The target is an exosome protein from unclassified Cenarchaeum.

Target sequence: MTDTPVIRLDIIIHATEDADKIFESIYQTLGINPEIFDTTQTRGHYRNPIIMATATLRKTDATRFISIFSDKLGIYQRDEITQTISTRISNSSLYLRLDRQEIIRNGSVILQDSGTIRIKIHVPIHNRRAEDVFADILCLY

Starting minibinder: NRYSERILREAARIAERLILRFLRRNGINVRSLRVRVRANPNGTINSQRVLEVDPDAEFDDDFLFAFMDENVEIRERIRRFLRRQQ

Folding the sequences together gives this model.
Amino acid sequence: MTDTPVIRLDIIIHATEDADKIFESIYQTLGINPEIFDTTQTRGHYRNPIIMATATLRKTDATRFISIFSDKLGIYQRDEITQTISTRISNSSLYLRLDRQEIIRNGSVILQDSGTIRIKIHVPIHNRRAEDVFADILCLY
Amino acid sequence: NRYSERILREAARIAERLILRFLRRNGINVRSLRVRVRANPNGTINSQRVLEVDPDAEFDDDFLFAFMDENVEIRERIRRFLRRQQ
Repeated sequence: MTDTPVIRLDIIIHATEDADKIFESIYQTLGINPEIFDTTQTRGHYRNPIIMATATLRKTDATRFISIFSDKLGIYQRDEITQTISTRISNSSLYLRLDRQEIIRNGSVILQDSGTIRIKIHVPIHNRRAEDVFADILCLY
Repeated sequence: NRYSERILREAARIAERLILRFLRRNGINVRSLRVRVRANPNGTINSQRVLEVDPDAEFDDDFLFAFMDENVEIRERIRRFLRRQQ
């Protein structure tokens, strides 16, 4: 039986941003229903509220996400991941940061190291190079 | 929706304790925290949290991602608690 990866999507939303638009853009681009996010919102003096949102995808939800995400990766993003993949792996997990503005404007998956959207792909890895496992999961070749 | 309101409130209290512990370990003084846990129609669980901290608290993105890492661990604790109630 092949282990299904567990996918986590983490989003940071700052006060000057439109949270509904961001969640809608993520839903349209990556297929993740806004309702499944766990959220934490800061309150108080309201100068700079922050929303942190996390969704965890398992089983068929994870498989569906991987298919959608892999289809959205263009050749330049695939090459960038492939060339830098070992720097993005820690403890059986691959971490990717995405440009949120590209998702909002174009529905495009573009990597950005300072991005406020983080994807974590976790799978148990035994007797294989982690780089090869994640390249297979994302269909990089 | 397989869980009574009482059980969901208990799950929320567990999450509250764990979030407060994490924030205190990181030197963040919490003025208030409210947690609501709900079961979605498809059987999944999510929570919503509203947090008030000291105005001096600094939240760079690295800390925010670490906080979200902790929140995932807390979610797993809640899932285990809820499964024991069935």

All structures and binding outcomes described here were computed by a prediction model, and none was measured.

## Candidate 1: positions 49 and 59

R49->Y/F59->L made for an essentially unchanged binder in the predictions, and the starting design stayed. In the binder's second strand, tyrosine lost arginine's hydrogen bond to target T40 but kept the backbone pairing with target T39 and Q41. In a binder loop, leucine rested against target I50, as phenylalanine had.

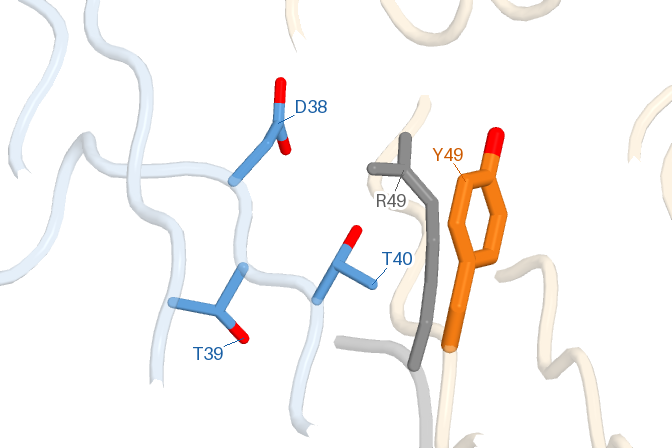
R49->Y beside target D38, T39 and T40, with the old side chain gray, the new one orange and target residues blue. Throughout, dashed lines are the polar contacts of just the one model drawn; the text follows the consensus of the predictions, so the two can differ.

## Candidate 2: positions 59 and 64

In the modelled complex, F59->H/L64->K bound less favorably than the starting design. Histidine lost the loop's contact with target I50. Lysine, in the second helix, still lay against target I12, I50 and M52, but its charge probably suited that hydrophobic patch less well than leucine did.

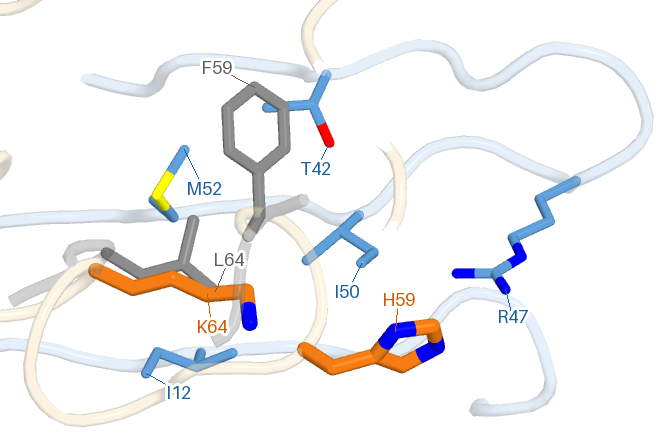
L64->K and F59->H near target I12, T42, R47, I50 and M52.

## Candidate 3: positions 40 and 65

Predicted affinity after N40->H/F65->H turned out higher, making this the best design so far. In the binder's first strand, H40 settled against target E35, which asparagine had only grazed. In the second helix, F65 had covered target D10, I12, R97, T116 and R118, whereas histidine made only light contact.

That largely charged patch may prefer a smaller, polar ring, though either replacement could have brought the gain. Binder T44 also came to rest on target I36.

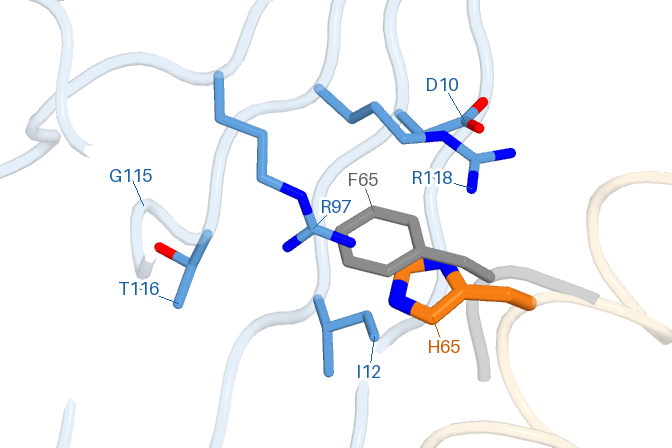
F65->H among target D10, I12, R97, T116 and R118.

## Candidate 4: positions 45 and 50

I45->K/V50->N, in the second strand, was predicted to strongly disfavor binding. Binder position 45 only brushed target D38 before and after, while asparagine gave up valine's packing against target R43. Isoleucine and valine both favor strand structure, so losing them may have unsettled the strand that paired with the target.

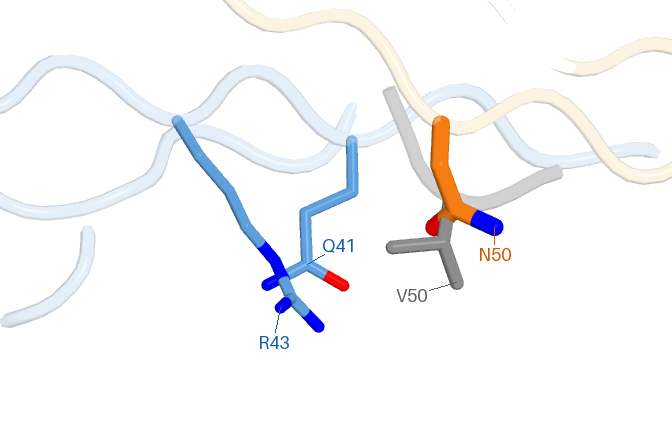
V50->N with target Q41 and R43.

## Candidate 5: positions 55 and 75

P55->S/R75->H made for a far worse predicted binder than the best design so far. In the second helix, histidine gained hydrogen bonds to target T39 and T40 but lost arginine's salt bridge to target D38. The binder shifted, and the backbone at its loop position 55 paired with target R43 instead of Y46. This slipped alignment may have cost more than the new bonds returned.

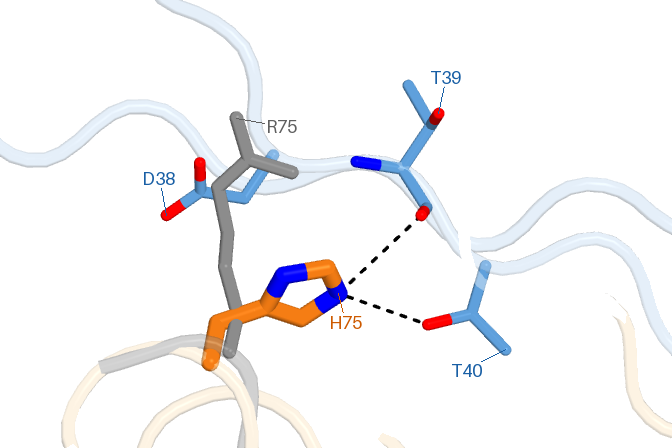
R75->H near target D38, T39 and T40, with the old binder laid onto the new pose.

## Candidate 6: positions 42 and 71

In the modelled complex, N42->S/N71->L bound more favorably and became the best design so far, carrying H40 and H65 forward. Serine gave a binder loop a hydrogen bond to target E35, where asparagine had made no lasting contact. Position 71, in the second helix, only skimmed target T40 with either side chain.

Binder R49 also gained a salt bridge to target D38. The serine offered the more visible explanation, but neither replacement was tested alone.

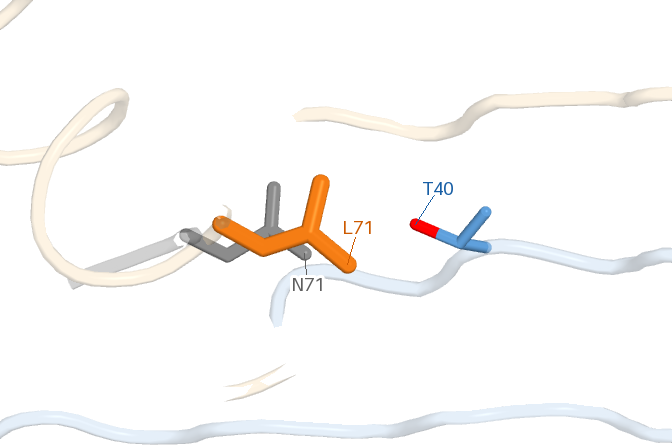
N71->L beside target T40.

## Candidate 7: positions 49 and 78

Computed affinity after R49->Y/I78->V turned out far lower. Tyrosine kept the backbone pairing but lost arginine's salt bridge to target D38 and hydrogen bond to target T40. Position 78, in the second helix, had no consistent contact with the target, so any effect of the smaller valine was probably indirect.

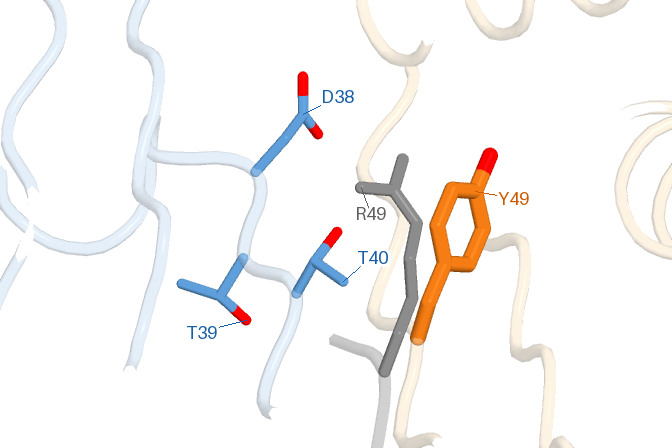
R49->Y alongside target D38, T39 and T40.

## Candidate 8: positions 19 and 49

I19->T/R49->Y had a roughly neutral influence on predicted binding and was not kept. Position 19, in the first helix, stayed off the interface. Tyrosine lost the same bonds to target D38 and T40 as in candidate 7, this time without a clear penalty. That cast suspicion on I78->V for the earlier drop, perhaps through poorer packing within the binder.

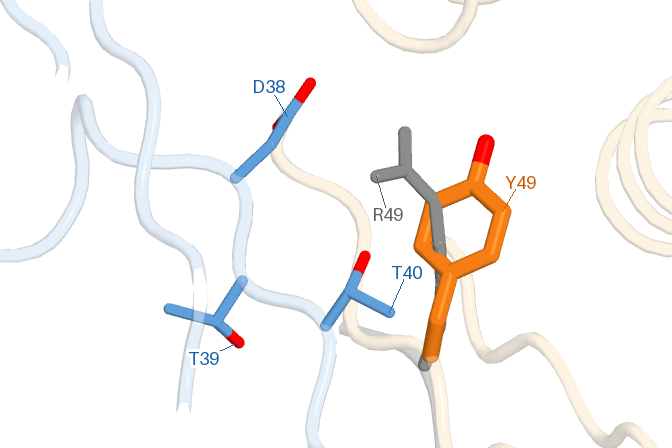
R49->Y with target D38, T39 and T40.

## Candidate 9: positions 68 and 75

M68->H/R75->S, both in the second helix, made for a worse binder in the predictions. Methionine had nestled among target D10, I12, M52 and T54. Histidine occupied much the same site and added hydrogen bonds to target T54 and the A53 backbone. Serine offered target D38 a hydrogen bond in place of arginine's salt bridge. The new bonds apparently did not make up for the flexible hydrophobic side chain, the charge pair, or both.

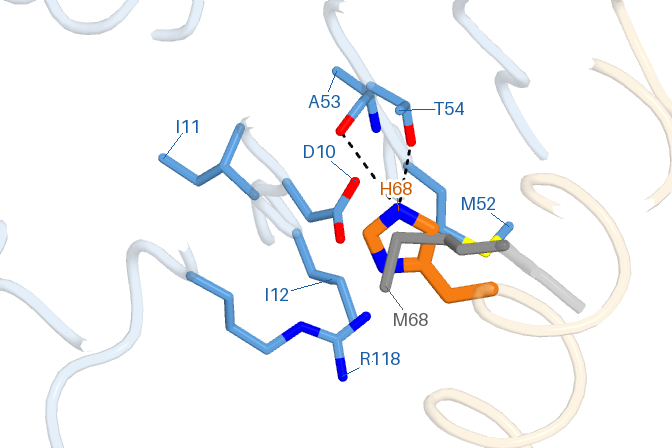
M68->H among target D10, I12, M52, A53 and T54.

## Candidate 10: positions 3 and 24

The Y3->F/R24->G variant was modelled to bind about as favorably as the best design so far, which stayed in place. Neither position, one in an early loop and the other in the first helix, engaged the target before or after, which probably explained the indifference.

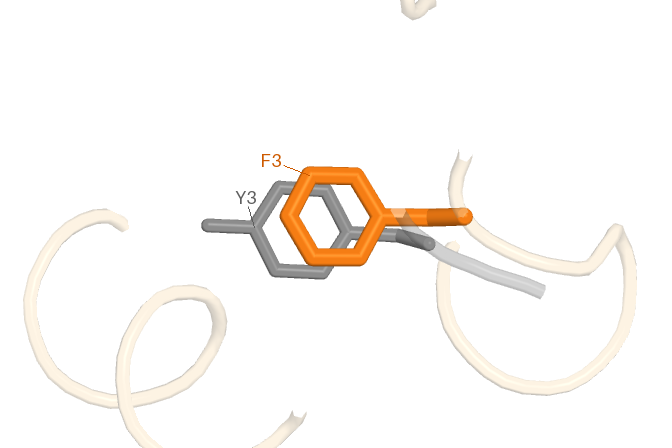
Y3->F, with no target residue close enough to be drawn.

## Candidate 11: positions 54 and 71

Predicted affinity after D54->S/L71->R was far lower, and the binder could no longer be placed reliably on the target. Binder loop residue D54 had only grazed target G44, as binder L71 had target T40, so the old contacts did not explain the drop. A long, charged arginine may have been hard to accommodate there.

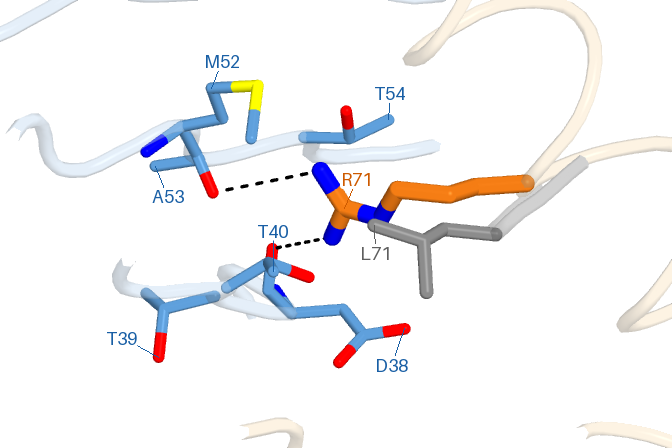
L71->R near target D38, T40, M52 and T54.

## Candidate 12: positions 42 and 68

S42->T/M68->H strongly disfavored binding in the model. Threonine lost serine's hydrogen bond to target E35 despite keeping a hydroxyl. Histidine formed hydrogen bonds with target D10 and T54 but let go of I12 and M52, while binder L64 lost its packing against target I12 and I50. As in candidate 9, polar bonds seemed a poor trade for methionine, though a second replacement again clouded the comparison.

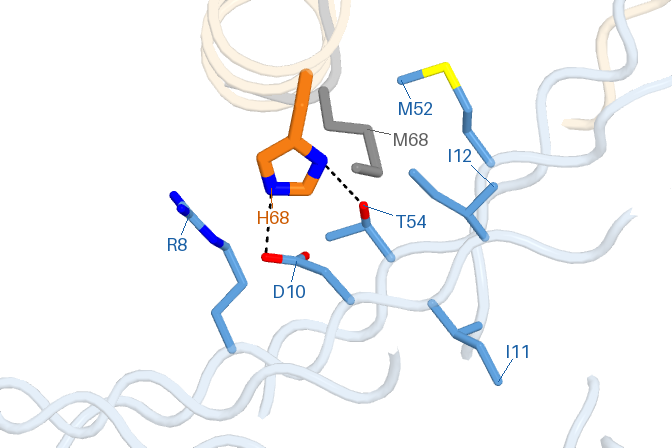
M68->H with target R8, D10, I12, M52 and T54.

## Candidate 13: positions 69 and 76

D69->Y/E76->D made for a much poorer predicted binder. The second helix lost its salt bridges from D69 to target R8 and from E76 to target R58, leaving only glancing contacts. Tyrosine removed the charge, while aspartate kept it on a shorter side chain that probably lacked the reach.

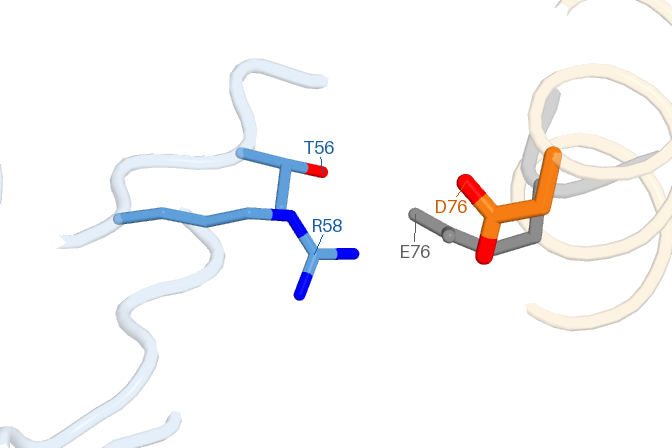
E76->D near target T56 and R58.

## Candidate 14: positions 51 and 69

The L51->K/D69->M variant was computed to bind far less favorably, with no dependable arrangement of the complex. In the second strand, L51 had paired its backbone with target Q41 and R43 and leaned on T42. Lysine may have disturbed that pairing, and uncharged methionine could not replace the salt bridge from binder D69 to target R8.

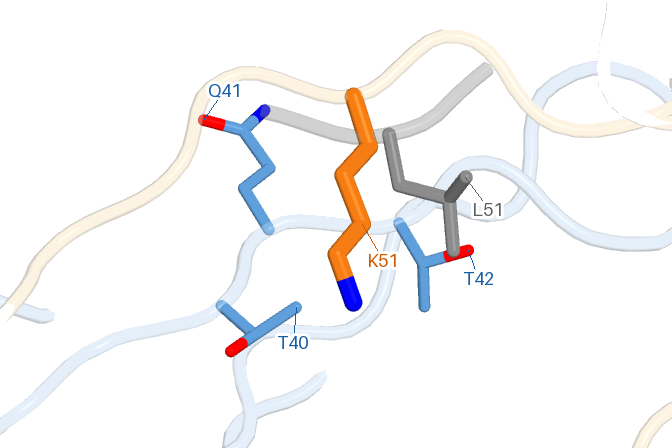
L51->K near target T40, Q41 and T42, with the variant laid onto the earlier design's pose.

## Candidate 15: positions 44 and 56

Predicted affinity after T44->I/D56->E came out about the same, and the pair was not carried forward. In the second strand, isoleucine lay against target E35 and I36 just as threonine had, suggesting that the hydroxyl was dispensable. The loop glutamate only just reached target R47.

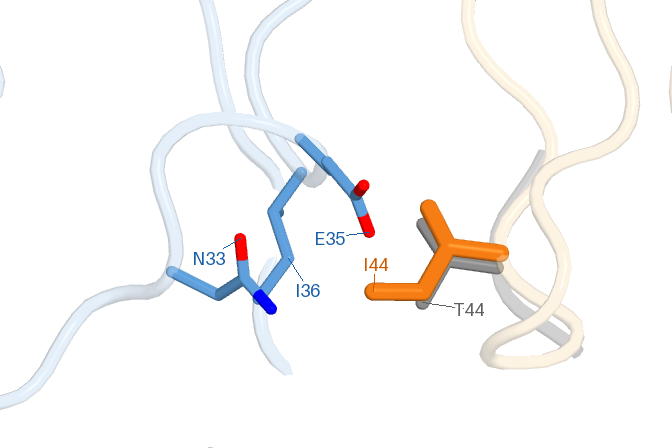
T44->I beside target N33, E35 and I36.

## Candidate 16: positions 40 and 65

H40->N/H65->F, which restored the starting residues there, was predicted to strongly disfavor binding. Asparagine lost the contact with target E35. Phenylalanine spread over its old patch but could not supply the hydrogen bond that binder H65 made to target R118 in the best design so far. The binder shifted, and its T44 and N46 lost contacts with target I36 and E35, respectively.

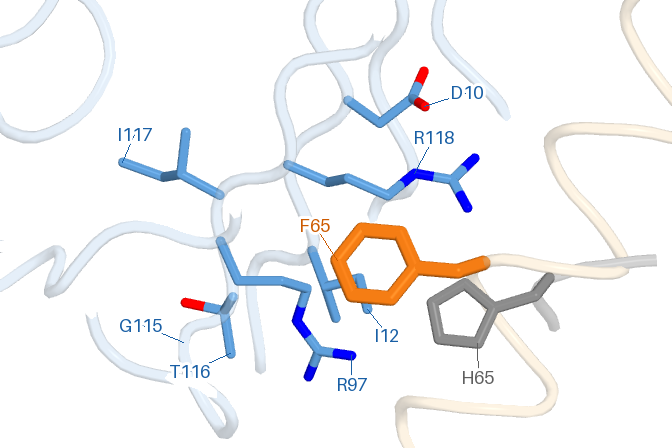
H65->F among target D10, I12, R97, T116 and R118.

## Candidate 17: positions 71 and 79

L71->R/R79->G made for a far worse binder in the model, which found no trustworthy placement for it. Removing binder R79 might have eased repulsion from target R58, but glycine tends to destabilize helices. Candidate 11 had ended the same way, making their shared L71->R the likelier cause.

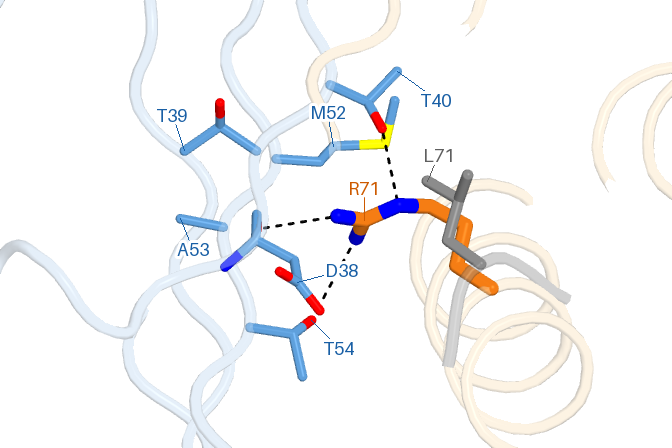
L71->R with target D38, T40, M52 and T54.

## Candidate 18: positions 51 and 65

In the modelled complex, L51->F/H65->F bound far less favorably than the best design so far. Binder F51 kept the backbone bond to target Q41, lost the one to R43, and leaned on T40 instead of T42. Binder F65 again traded the hydrogen bond to target R118 for broader packing. As in candidate 16, contacts with target E35 and I36 fell away, hinting that the larger ring at position 65 disturbed the fit elsewhere.

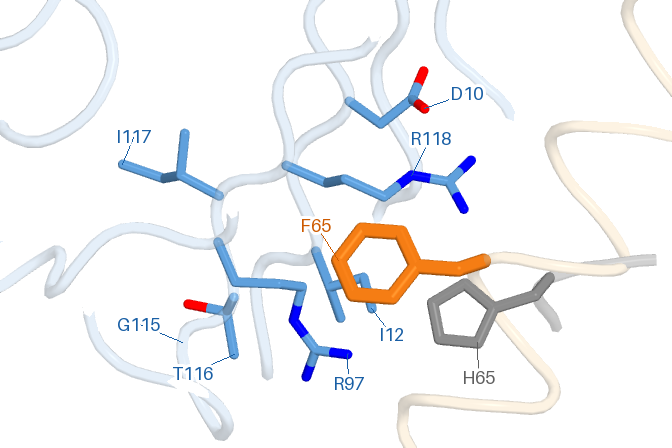
H65->F near target D10, I12, R97, T116 and R118.

## What the predictions favored

The best design overall was candidate 6, which carried N40->H/N42->S/F65->H/N71->L and was predicted to bind far better than the starting design.

Final sequence: NRYSERILREAARIAERLILRFLRRNGINVRSLRVRVRAHPSGTINSQRVLEVDPDAEFDDDFLHAFMDELVEIRERIRRFLRRQQ

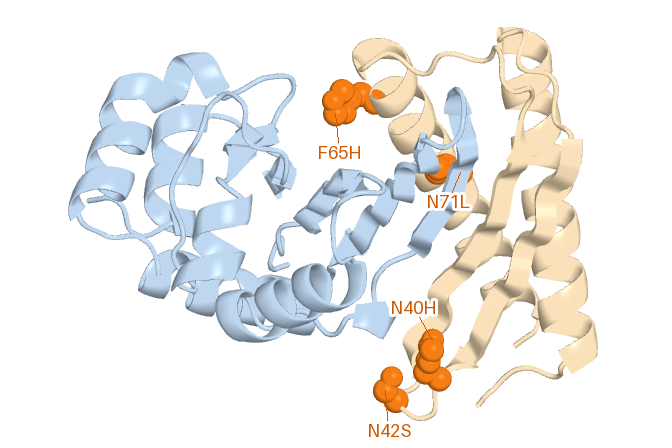
The whole final complex, with the target pale blue, the binder pale orange and side chains that differ from the start as orange spheres.

The predictions favored a binder that paired a strand with target T39 to R43 and laid a helix across the neighboring surface. Binder S47, R49 and L51 supplied the backbone pairing. Position 49 could accept tyrosine and position 44 isoleucine, while the better designs kept aliphatic side chains at 45, 50 and 51.

On the helix, they favored hydrophobic L64, F67 and M68 over the target patch of I12, I50 and M52. Around it, binder D69, R75 and E76 had the charge and reach to meet target R8, D38 and R58, respectively. The gains came in pairs, H40 with H65 and S42 with L71, and left modest polar side chains against target E35 and R118.

The predictions argued most consistently against arginine at binder position 71, phenylalanine at 65 and histidine at 68. They also discouraged lysine at 51 or 64, shrinking I78 and breaking the helix's salt bridges to the target. Because every candidate changed two residues, each of these single-position preferences remained an inference.